Biochemist: The target is a dTTP/UTP pyrophosphatase from Deferribacterales, and the binder is a nanobody.

Target sequence: MIQKIILASGSPRRRELMTRIGLNFQYVTSDIKEDLTDDPDFGHQAMRLAAMKAYNVANIYDEAYIIGADTIVVLDGVIYGKPTDAADAKNTLRALSGKQHKVITGVALVNKREGLCERFYESTDVYFRKYGDDFIDWYIETEEPFDKAGSYAIQGKGCLLVEKIEGDYDNVVGLPVSRLFQHLIKSGIRPGGLHEF

Starting nanobody: EVQLVESGGGLVKPGGSLRLSCAASRFASRYWTLAWFRQAPGKEREFVSAIGATGSTLYADSVKGRFTISRDNAKNSLYLQMNSLRAEDTAVYYCARSISLTTVLRRELTNYWGQGTLVTVSS

Here is the predicted structure of the unmutated complex.
Amino acid sequence: MIQKIILASGSPRRRELMTRIGLNFQYVTSDIKEDLTDDPDFGHQAMRLAAMKAYNVANIYDEAYIIGADTIVVLDGVIYGKPTDAADAKNTLRALSGKQHKVITGVALVNKREGLCERFYESTDVYFRKYGDDFIDWYIETEEPFDKAGSYAIQGKGCLLVEKIEGDYDNVVGLPVSRLFQHLIKSGIRPGGLHEF
Amino acid sequence: EVQLVESGGGLVKPGGSLRLSCAASRFASRYWTLAWFRQAPGKEREFVSAIGATGSTLYADSVKGRFTISRDNAKNSLYLQMNSLRAEDTAVYYCARSISLTTVLRRELTNYWGQGTLVTVSS
């Protein structure tokens, strides 16, 4: 029996991370615009958004295993999403400079025909170096910040902002594939030839 | 590389009007503040006008009420409507990119303007 797996994300970074699992999958971009809420449980917020993305795709592909994900950056109780423009990216990078923030990715695994809805989140502490406006301006000129929560990408030139992390690196990239794999195995989804973990 | 290409310059009589255009390419212009600068012969480049990503505008005192900046994000384009032109408006006009309205006057903008378009206001 062939298990159809769909990643409900167009993110190149998430697609690359999914490839590491060794499973065949397809991807479909979700068009849902999701607003953050005032819910102070940031793990719950990330999981809610991940589930919304997964169900949007599952409503069309109801026999497939759908993986949804959503990544937020949190500092001092404030969520930093994708910047609206270059000025917003600069304000975000100023706020994060020299501080420890959290990167939280919510993940949902959904199969409507099987009645499956597994949700979890992963949290990684990220420690930024103290940097000034000249470096911020240089980084924004690369345009790397414009589609990234927190206005940076650890996998790209944004690695230069990071002093260290505590937790899952792939979670900061955009998908905690190591923990996702455990949920997939538990749900009976595994690479060909693998019988047990 | 960032590209900005100005057009619409020409010869015009005092009191006349011109509309300048700037075609932006190889960057997502909607995220950026876009600006016009000008340089008269033998003078330093000077700020003319800017429009932020959200549509807020800034004008040099010498052009307020006569010039109108606008942008069309769908066409990746910046415009400058110049009315009531004076001889002192004669200059090469340059389109530029900046992070924000507060940073637009910084000289770090040198790598993202084009060759300019000449405006001559003469009888």
């Amino acid at each position: 029996m062939i298990q159809k797996i769909i990643l409900a994300s167009g993110s190149p970074r998430r697609r690359e991370l999914m490839t590491r699992i060794g499973l065949n999958f397809q991807y479909v971009t979700s068009d849902i615009k999701e607003d953050l809420t005032d819910d102070p449980d940031f793990g719950h917020q990330a999981m809610r958004l991940a589930a919304m993305k997964a169900y949007n795709v599952a409503n069309i592909y109801d026999e497939a295993y759908i993986i949804g994900a959503d990544t937020i950056v949190v500092l001092d109780g404030v969520i930093y999403g994708k910047p609206t423009d270059a000025a917003d990216a600069k304000n975000t990078l100023r706020a994060l400079s020299g501080k420890q923030h959290k990167v939280i990715t919510g993940v949902a695994l959904v199969n409507k025909r099987e009645g499956l809805c597994e949700r979890f989140y992963e949290s990684t502490d990220v420690y930024f170096r103290k940097y000034g406006d000249d470096f911020i301006d240089w980084y924004i000129e690369t345009e790397e910040p414009f589609d990234k929560a927190g206005s940076y990408a650890i996998q790209g030139k944004g690695c230069l902002l990071v002093e260290k992390i505590e937790g899952d690196y792939d979670n900061v990239v955009g998908l905690p594939v190591s923990r996702l794999f455990q949920h997939l195995i538990k749900s009976g989804i595994r690479p060909g030839g693998l019988h047990e973990f | 590389e960032v590209q900005l290409v100005e057009s619409g310059g020409g010869l015009v009589k005092p009191g006349g009007s011109l509309r300048l255009s700037c075609a932006a390419s190889r960057f997502a212009s909607r995220y950026w503040t876009l600006a016009w600068f000008r340089q008269a012969p033998g003078k330093e480049r000077e700020f003319v006008s800017a429009i932020g990503a959200t549509g807020s505008t800034l004008y040099a005192d010498s052009v307020k009420g006569r010039f109108t900046i606008s942008r069309d994000n769908a066409k990746n384009s910046l415009y400058l409507q110049m009315n009531s032109l004076r001889a002192e408006d004669t200059a090469v006009y340059y389109c530029a990119r900046s992070i924000s309205l507060t940073t637009v006057l910084r000289r770090e903008l040198t790598n993202y303007w084009g060759q300019g378009t000449l405006v001559t206001v003469s009888s």

What does the site look like?

Structural biologist: It spans two stretches of the target and is rich in acidic residues. A86, A87, K90, D137, I140 and E141 lie in helices, while P83, T84, D85, E143 and F146 lie in loops. Every structure and binding outcome here is computed rather than measured. Numbering runs sequentially along each chain, not by an antibody scheme, and each trial compares a nanobody mutation with the parent, the best design so far.

Biochemist: True or false: T54D, in CDR2, would cost the binder some binding.

Structural biologist: False; it is predicted to gain binding. Neither threonine nor aspartate makes a steady contact with the target here, so the contacts don't explain the gain. T54D is carried forward.

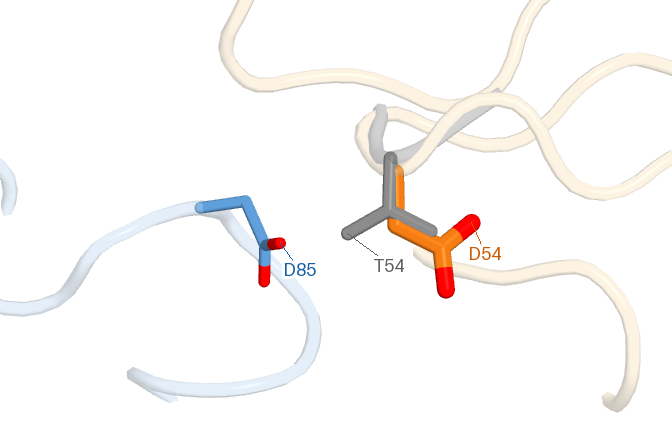
T54D near target D85, with the old side chain gray, the new one orange and the target's residues blue. In every panel, a dashed line is a polar contact in that particular model; the text follows the consensus of the predictions, so the two can differ.

Biochemist: Suppose R26S were introduced into CDR1. What would happen?

Structural biologist: Predicted binding improves. The arginine has no lasting target contact, and the serine only grazes target E143. Losing a long, flexible side chain may help the loop settle, though that is an inference. R26S joins T54D in the parent.

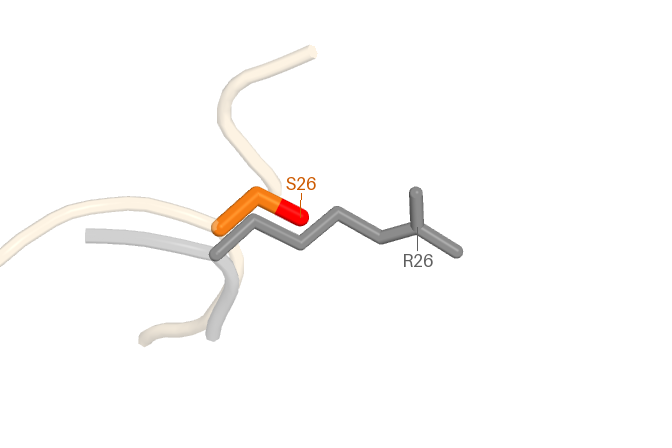
R26S, with no target residue close enough to be drawn.

Biochemist: Is the interaction likely to be reinforced by W32Y, in CDR1?

Structural biologist: No, it is expected to stay much as it is. Tryptophan rests against target A86, I140, E141, E143 and F146 and hydrogen-bonds to E143. Tyrosine keeps that packing except at E141, and bonds to the I140 backbone instead. Meanwhile, binder S26 gains a hydrogen bond to E143 and binder A28 packs against it, which may compensate. The parent keeps W32.

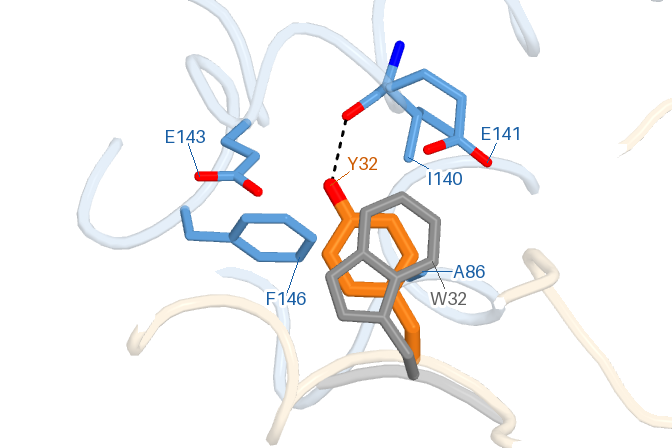
W32Y with target A86, I140, E141, E143 and F146.

Biochemist: Hypothetically, would S100Q, in CDR3, make binding worse or better?

Structural biologist: Far worse, by prediction. Serine just brushes target A87, and with glutamine the nanobody cannot be placed reliably on the target. There may be too little room for the longer side chain. S100 stays.

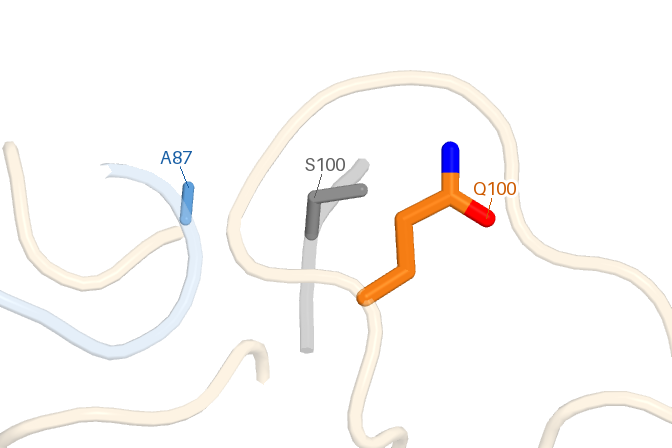
S100Q laid onto the parent's pose, beside target A87.

Biochemist: Assess whether S26G damages binding.

Structural biologist: It doesn't; computed binding is stable. Glycine grazes target E143 as serine does, and binder T103 gains a hydrogen bond to target K90. The serine hydroxyl seems dispensable, but with no clear gain the parent retains S26.

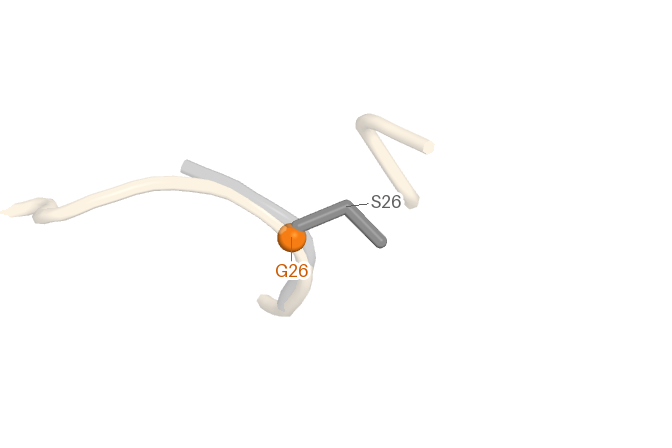
S26G, with no target residue near enough to be shown.

Biochemist: Will the target be bound less tightly after F27H, in CDR1?

Structural biologist: No, about equally tightly in the prediction. Phenylalanine's faint contact with target E143 disappears with histidine, while binder S26 hydrogen-bonds to E143 and binder A28 settles against E143 and F146. Another flat ring appears acceptable here. F27 remains.

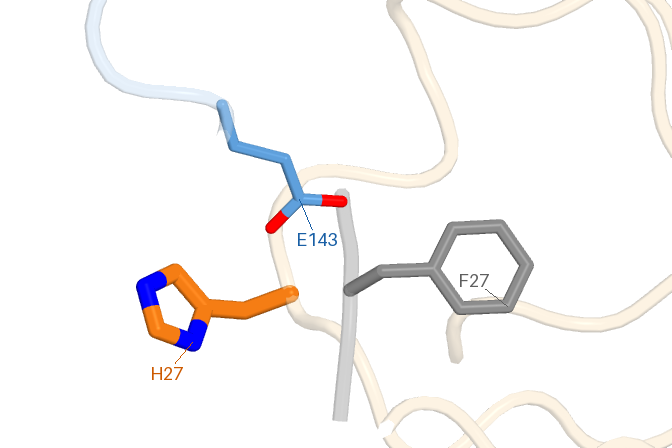
F27H near target E143.

Biochemist: True or false: Y112H, in CDR3, would cost some binding.

Structural biologist: False; modelled binding is retained. Tyrosine lies against target E141, whereas histidine has no steady partner. Binder S26 and A28 gain the same contacts as in the previous trial, possibly offsetting the loss. The parent is unchanged.

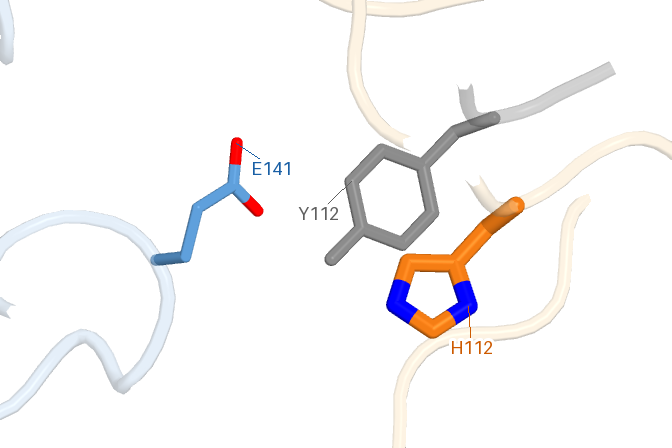
Y112H near target E141.

Biochemist: Suppose A53R were introduced into CDR2. How would binding respond?

Structural biologist: It is predicted to weaken sharply. Alanine sits against target D85, but the arginine variant has no dependable bound pose. A positive charge beside an aspartate sounds attractive, yet arginine probably cannot fit where a methyl group does. A53 stays.

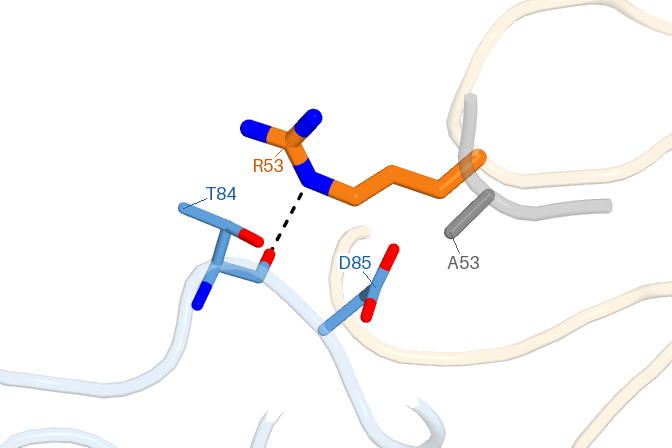
A53R with target T84 and D85.

Biochemist: Is Y31D, in CDR1, likely to reinforce the interaction?

Structural biologist: No, it is expected to undermine it severely. Tyrosine packs against target D85 and F146, and its backbone hydrogen-bonds to that of A86. With aspartate, no convincing complex emerges. Losing the ring and bringing a negative charge near D85 could both contribute. Y31 is kept.

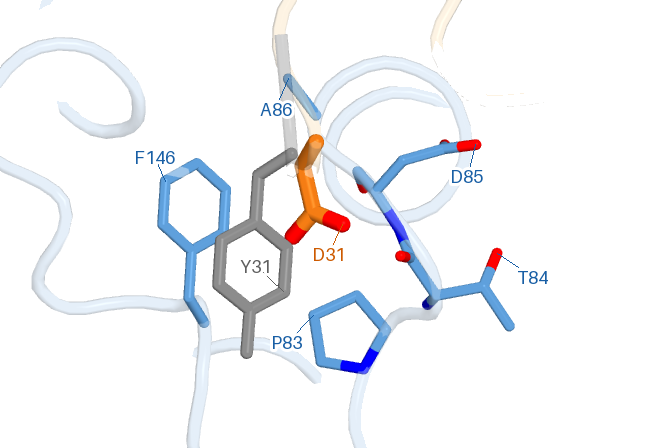
Y31D laid onto the parent's pose, with target P83, T84, D85, A86 and F146.

Biochemist: Would F27K make this a worse binder or a better one?

Structural biologist: Much worse, as modelled. Phenylalanine only skims target E143, yet lysine leaves the pose uncertain, so direct contacts explain little. Since histidine is tolerated, a ring here may support the shape of CDR1. The parent keeps F27.

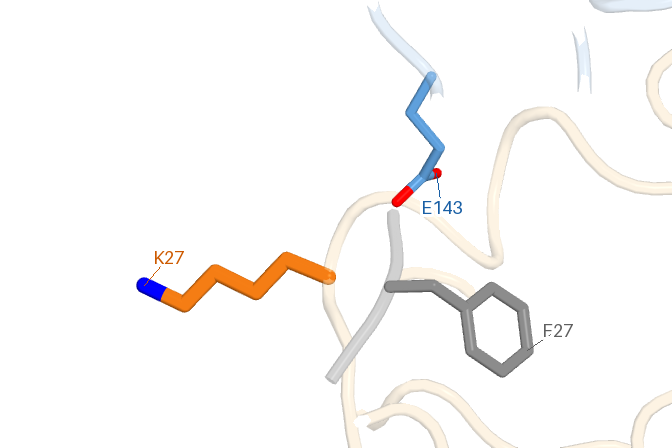
F27K laid onto the parent's pose, near target E143.

Biochemist: Assess whether Y112T harms binding.

Structural biologist: It doesn't; predicted binding holds steady. Tyrosine's packing against target E141 dwindles to a light touch, and binder R97 loses its salt bridge to E141. Binder S26 again bonds to target E143, and A28 meets E143 and F146, perhaps making up the difference. Y112 stays, though its ring seems unnecessary.

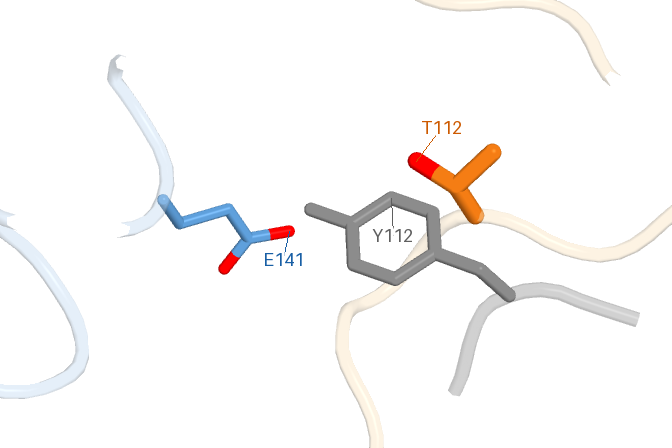
Y112T near target E141.

Biochemist: Will the target be held less tightly after I99M, in CDR3?

Structural biologist: No, about as tightly, by computation. Isoleucine contacts target A86, K90, D137 and I140. Methionine keeps all but K90, while binder W32 loses its packing against target E143. Either hydrophobic side chain seems able to cover this patch between the helices. I99 remains.

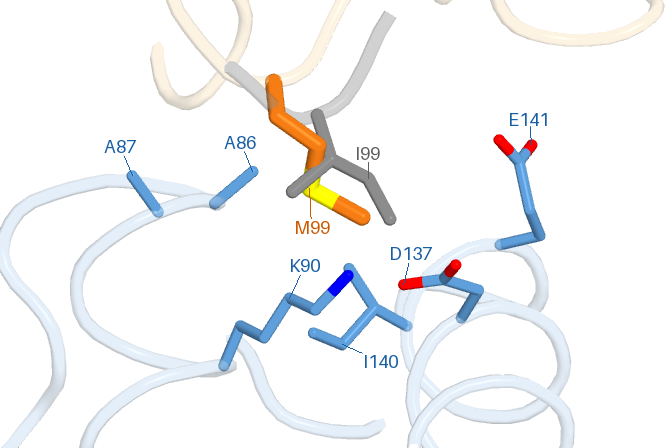
I99M with target A86, A87, K90, D137, I140 and E141.

Biochemist: True or false: A28P, in CDR1, would sacrifice some binding.

Structural biologist: False; the prediction is stronger binding. Alanine hardly reaches target E143, whereas proline packs against it. Binder R97 gains a hydrogen bond to the backbone of target E141, although binder W32 loses its hydrogen bond and packing with E143. Proline restricts the backbone and may hold the loop in a suitable shape. A28P is carried forward.

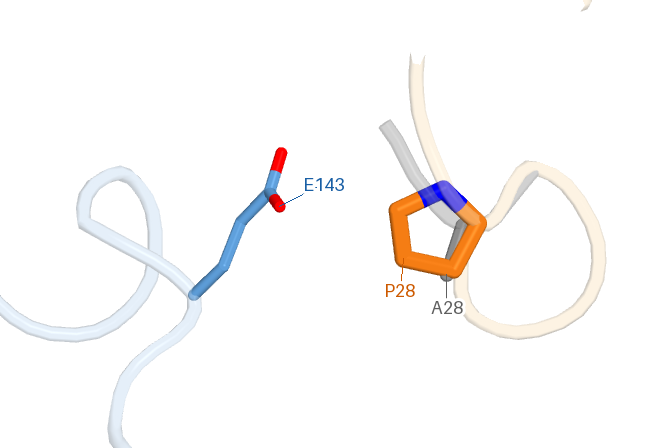
A28P beside target E143.

Biochemist: Suppose A53V were introduced. What then?

Structural biologist: Binding is expected to weaken. Valine still rests against target D85, as alanine does, but binder P28 loses its packing against target E143. The branched side chain may nudge the nanobody out of position, consistent with the arginine result. A53 is retained.

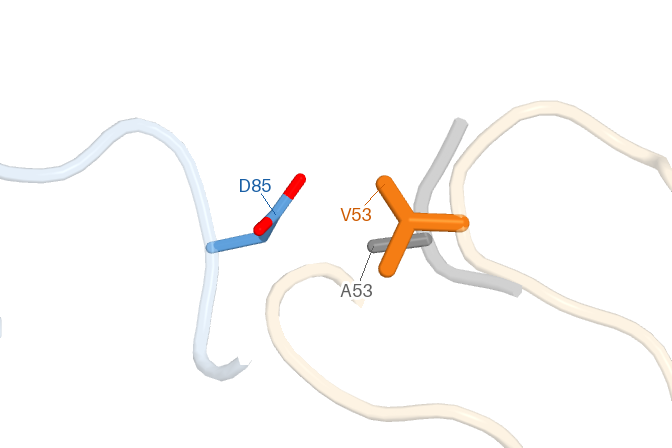
A53V beside target D85.

Biochemist: Is the interaction likely to be reinforced by D54T, restoring the starting residue?

Structural biologist: No, predicted binding falls greatly. Aspartate only brushes target D85 in this parent, yet threonine leaves no trustworthy pose. The contacts don't account for that. The starting design has a modelled interface with T54, so the effect may depend on the accompanying CDR1 mutations. D54 stays.

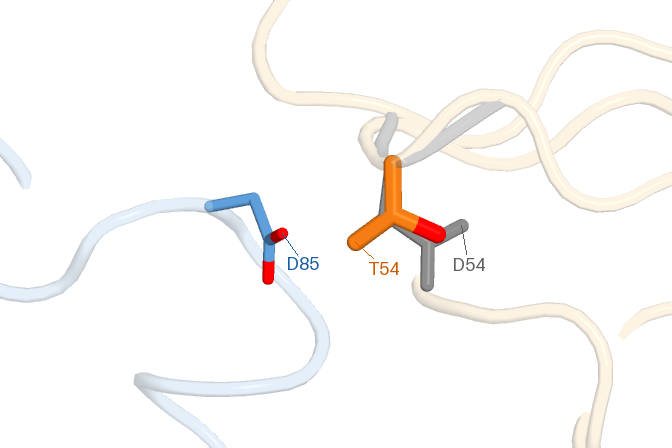
D54T laid onto the parent's pose, near target D85.

Biochemist: Which variant ranks highest overall?

Structural biologist: The one combining R26S, A28P and T54D. Its predicted binding is far better than the starting design's, and its interface is modelled with confidence.

Final nanobody: EVQLVESGGGLVKPGGSLRLSCAASSFPSRYWTLAWFRQAPGKEREFVSAIGADGSTLYADSVKGRFTISRDNAKNSLYLQMNSLRAEDTAVYYCARSISLTTVLRRELTNYWGQGTLVTVSS

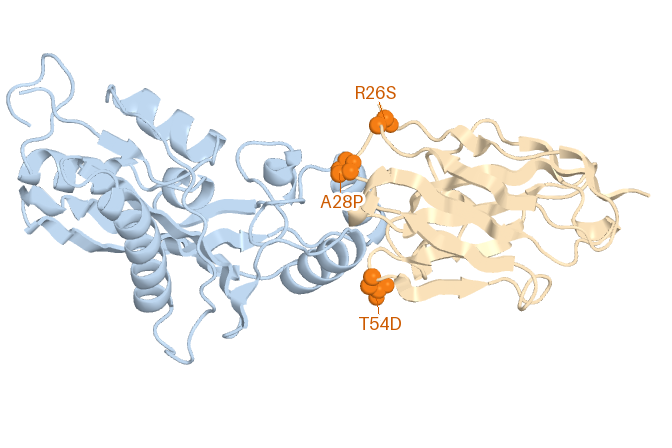
The whole final complex, with the target pale blue, the binder pale orange and side chains that differ from the start as orange spheres.

Biochemist: So what does this target want from a binder?

Structural biologist: The predictions favor aromatic and hydrophobic packing from CDR1 and CDR3. Binder Y31 covers target T84, D85 and F146, with a backbone hydrogen bond to A86. Binder W32 covers target A86, I140, E141 and F146, and tyrosine serves about as well in an earlier parent. Binder I99 lies across target A86, K90, D137 and I140, with a backbone hydrogen bond to A87, and methionine is likewise tolerated. Binder R97 forms salt bridges with target E141 and E143, though no trial replaces it.

Around that core, the predictions favor proline at binder position 28, serine or glycine at 26, a ring at 27, and aspartate at 54 despite its scant contact. Position 112 is more forgiving. They disfavor enlarging A53, glutamine at 100, aspartate at 31 and threonine at 54. They also argue against adding positive charge simply because the site is acidic: arginine at 26 or 53 and lysine at 27 all rank below the uncharged residues kept there.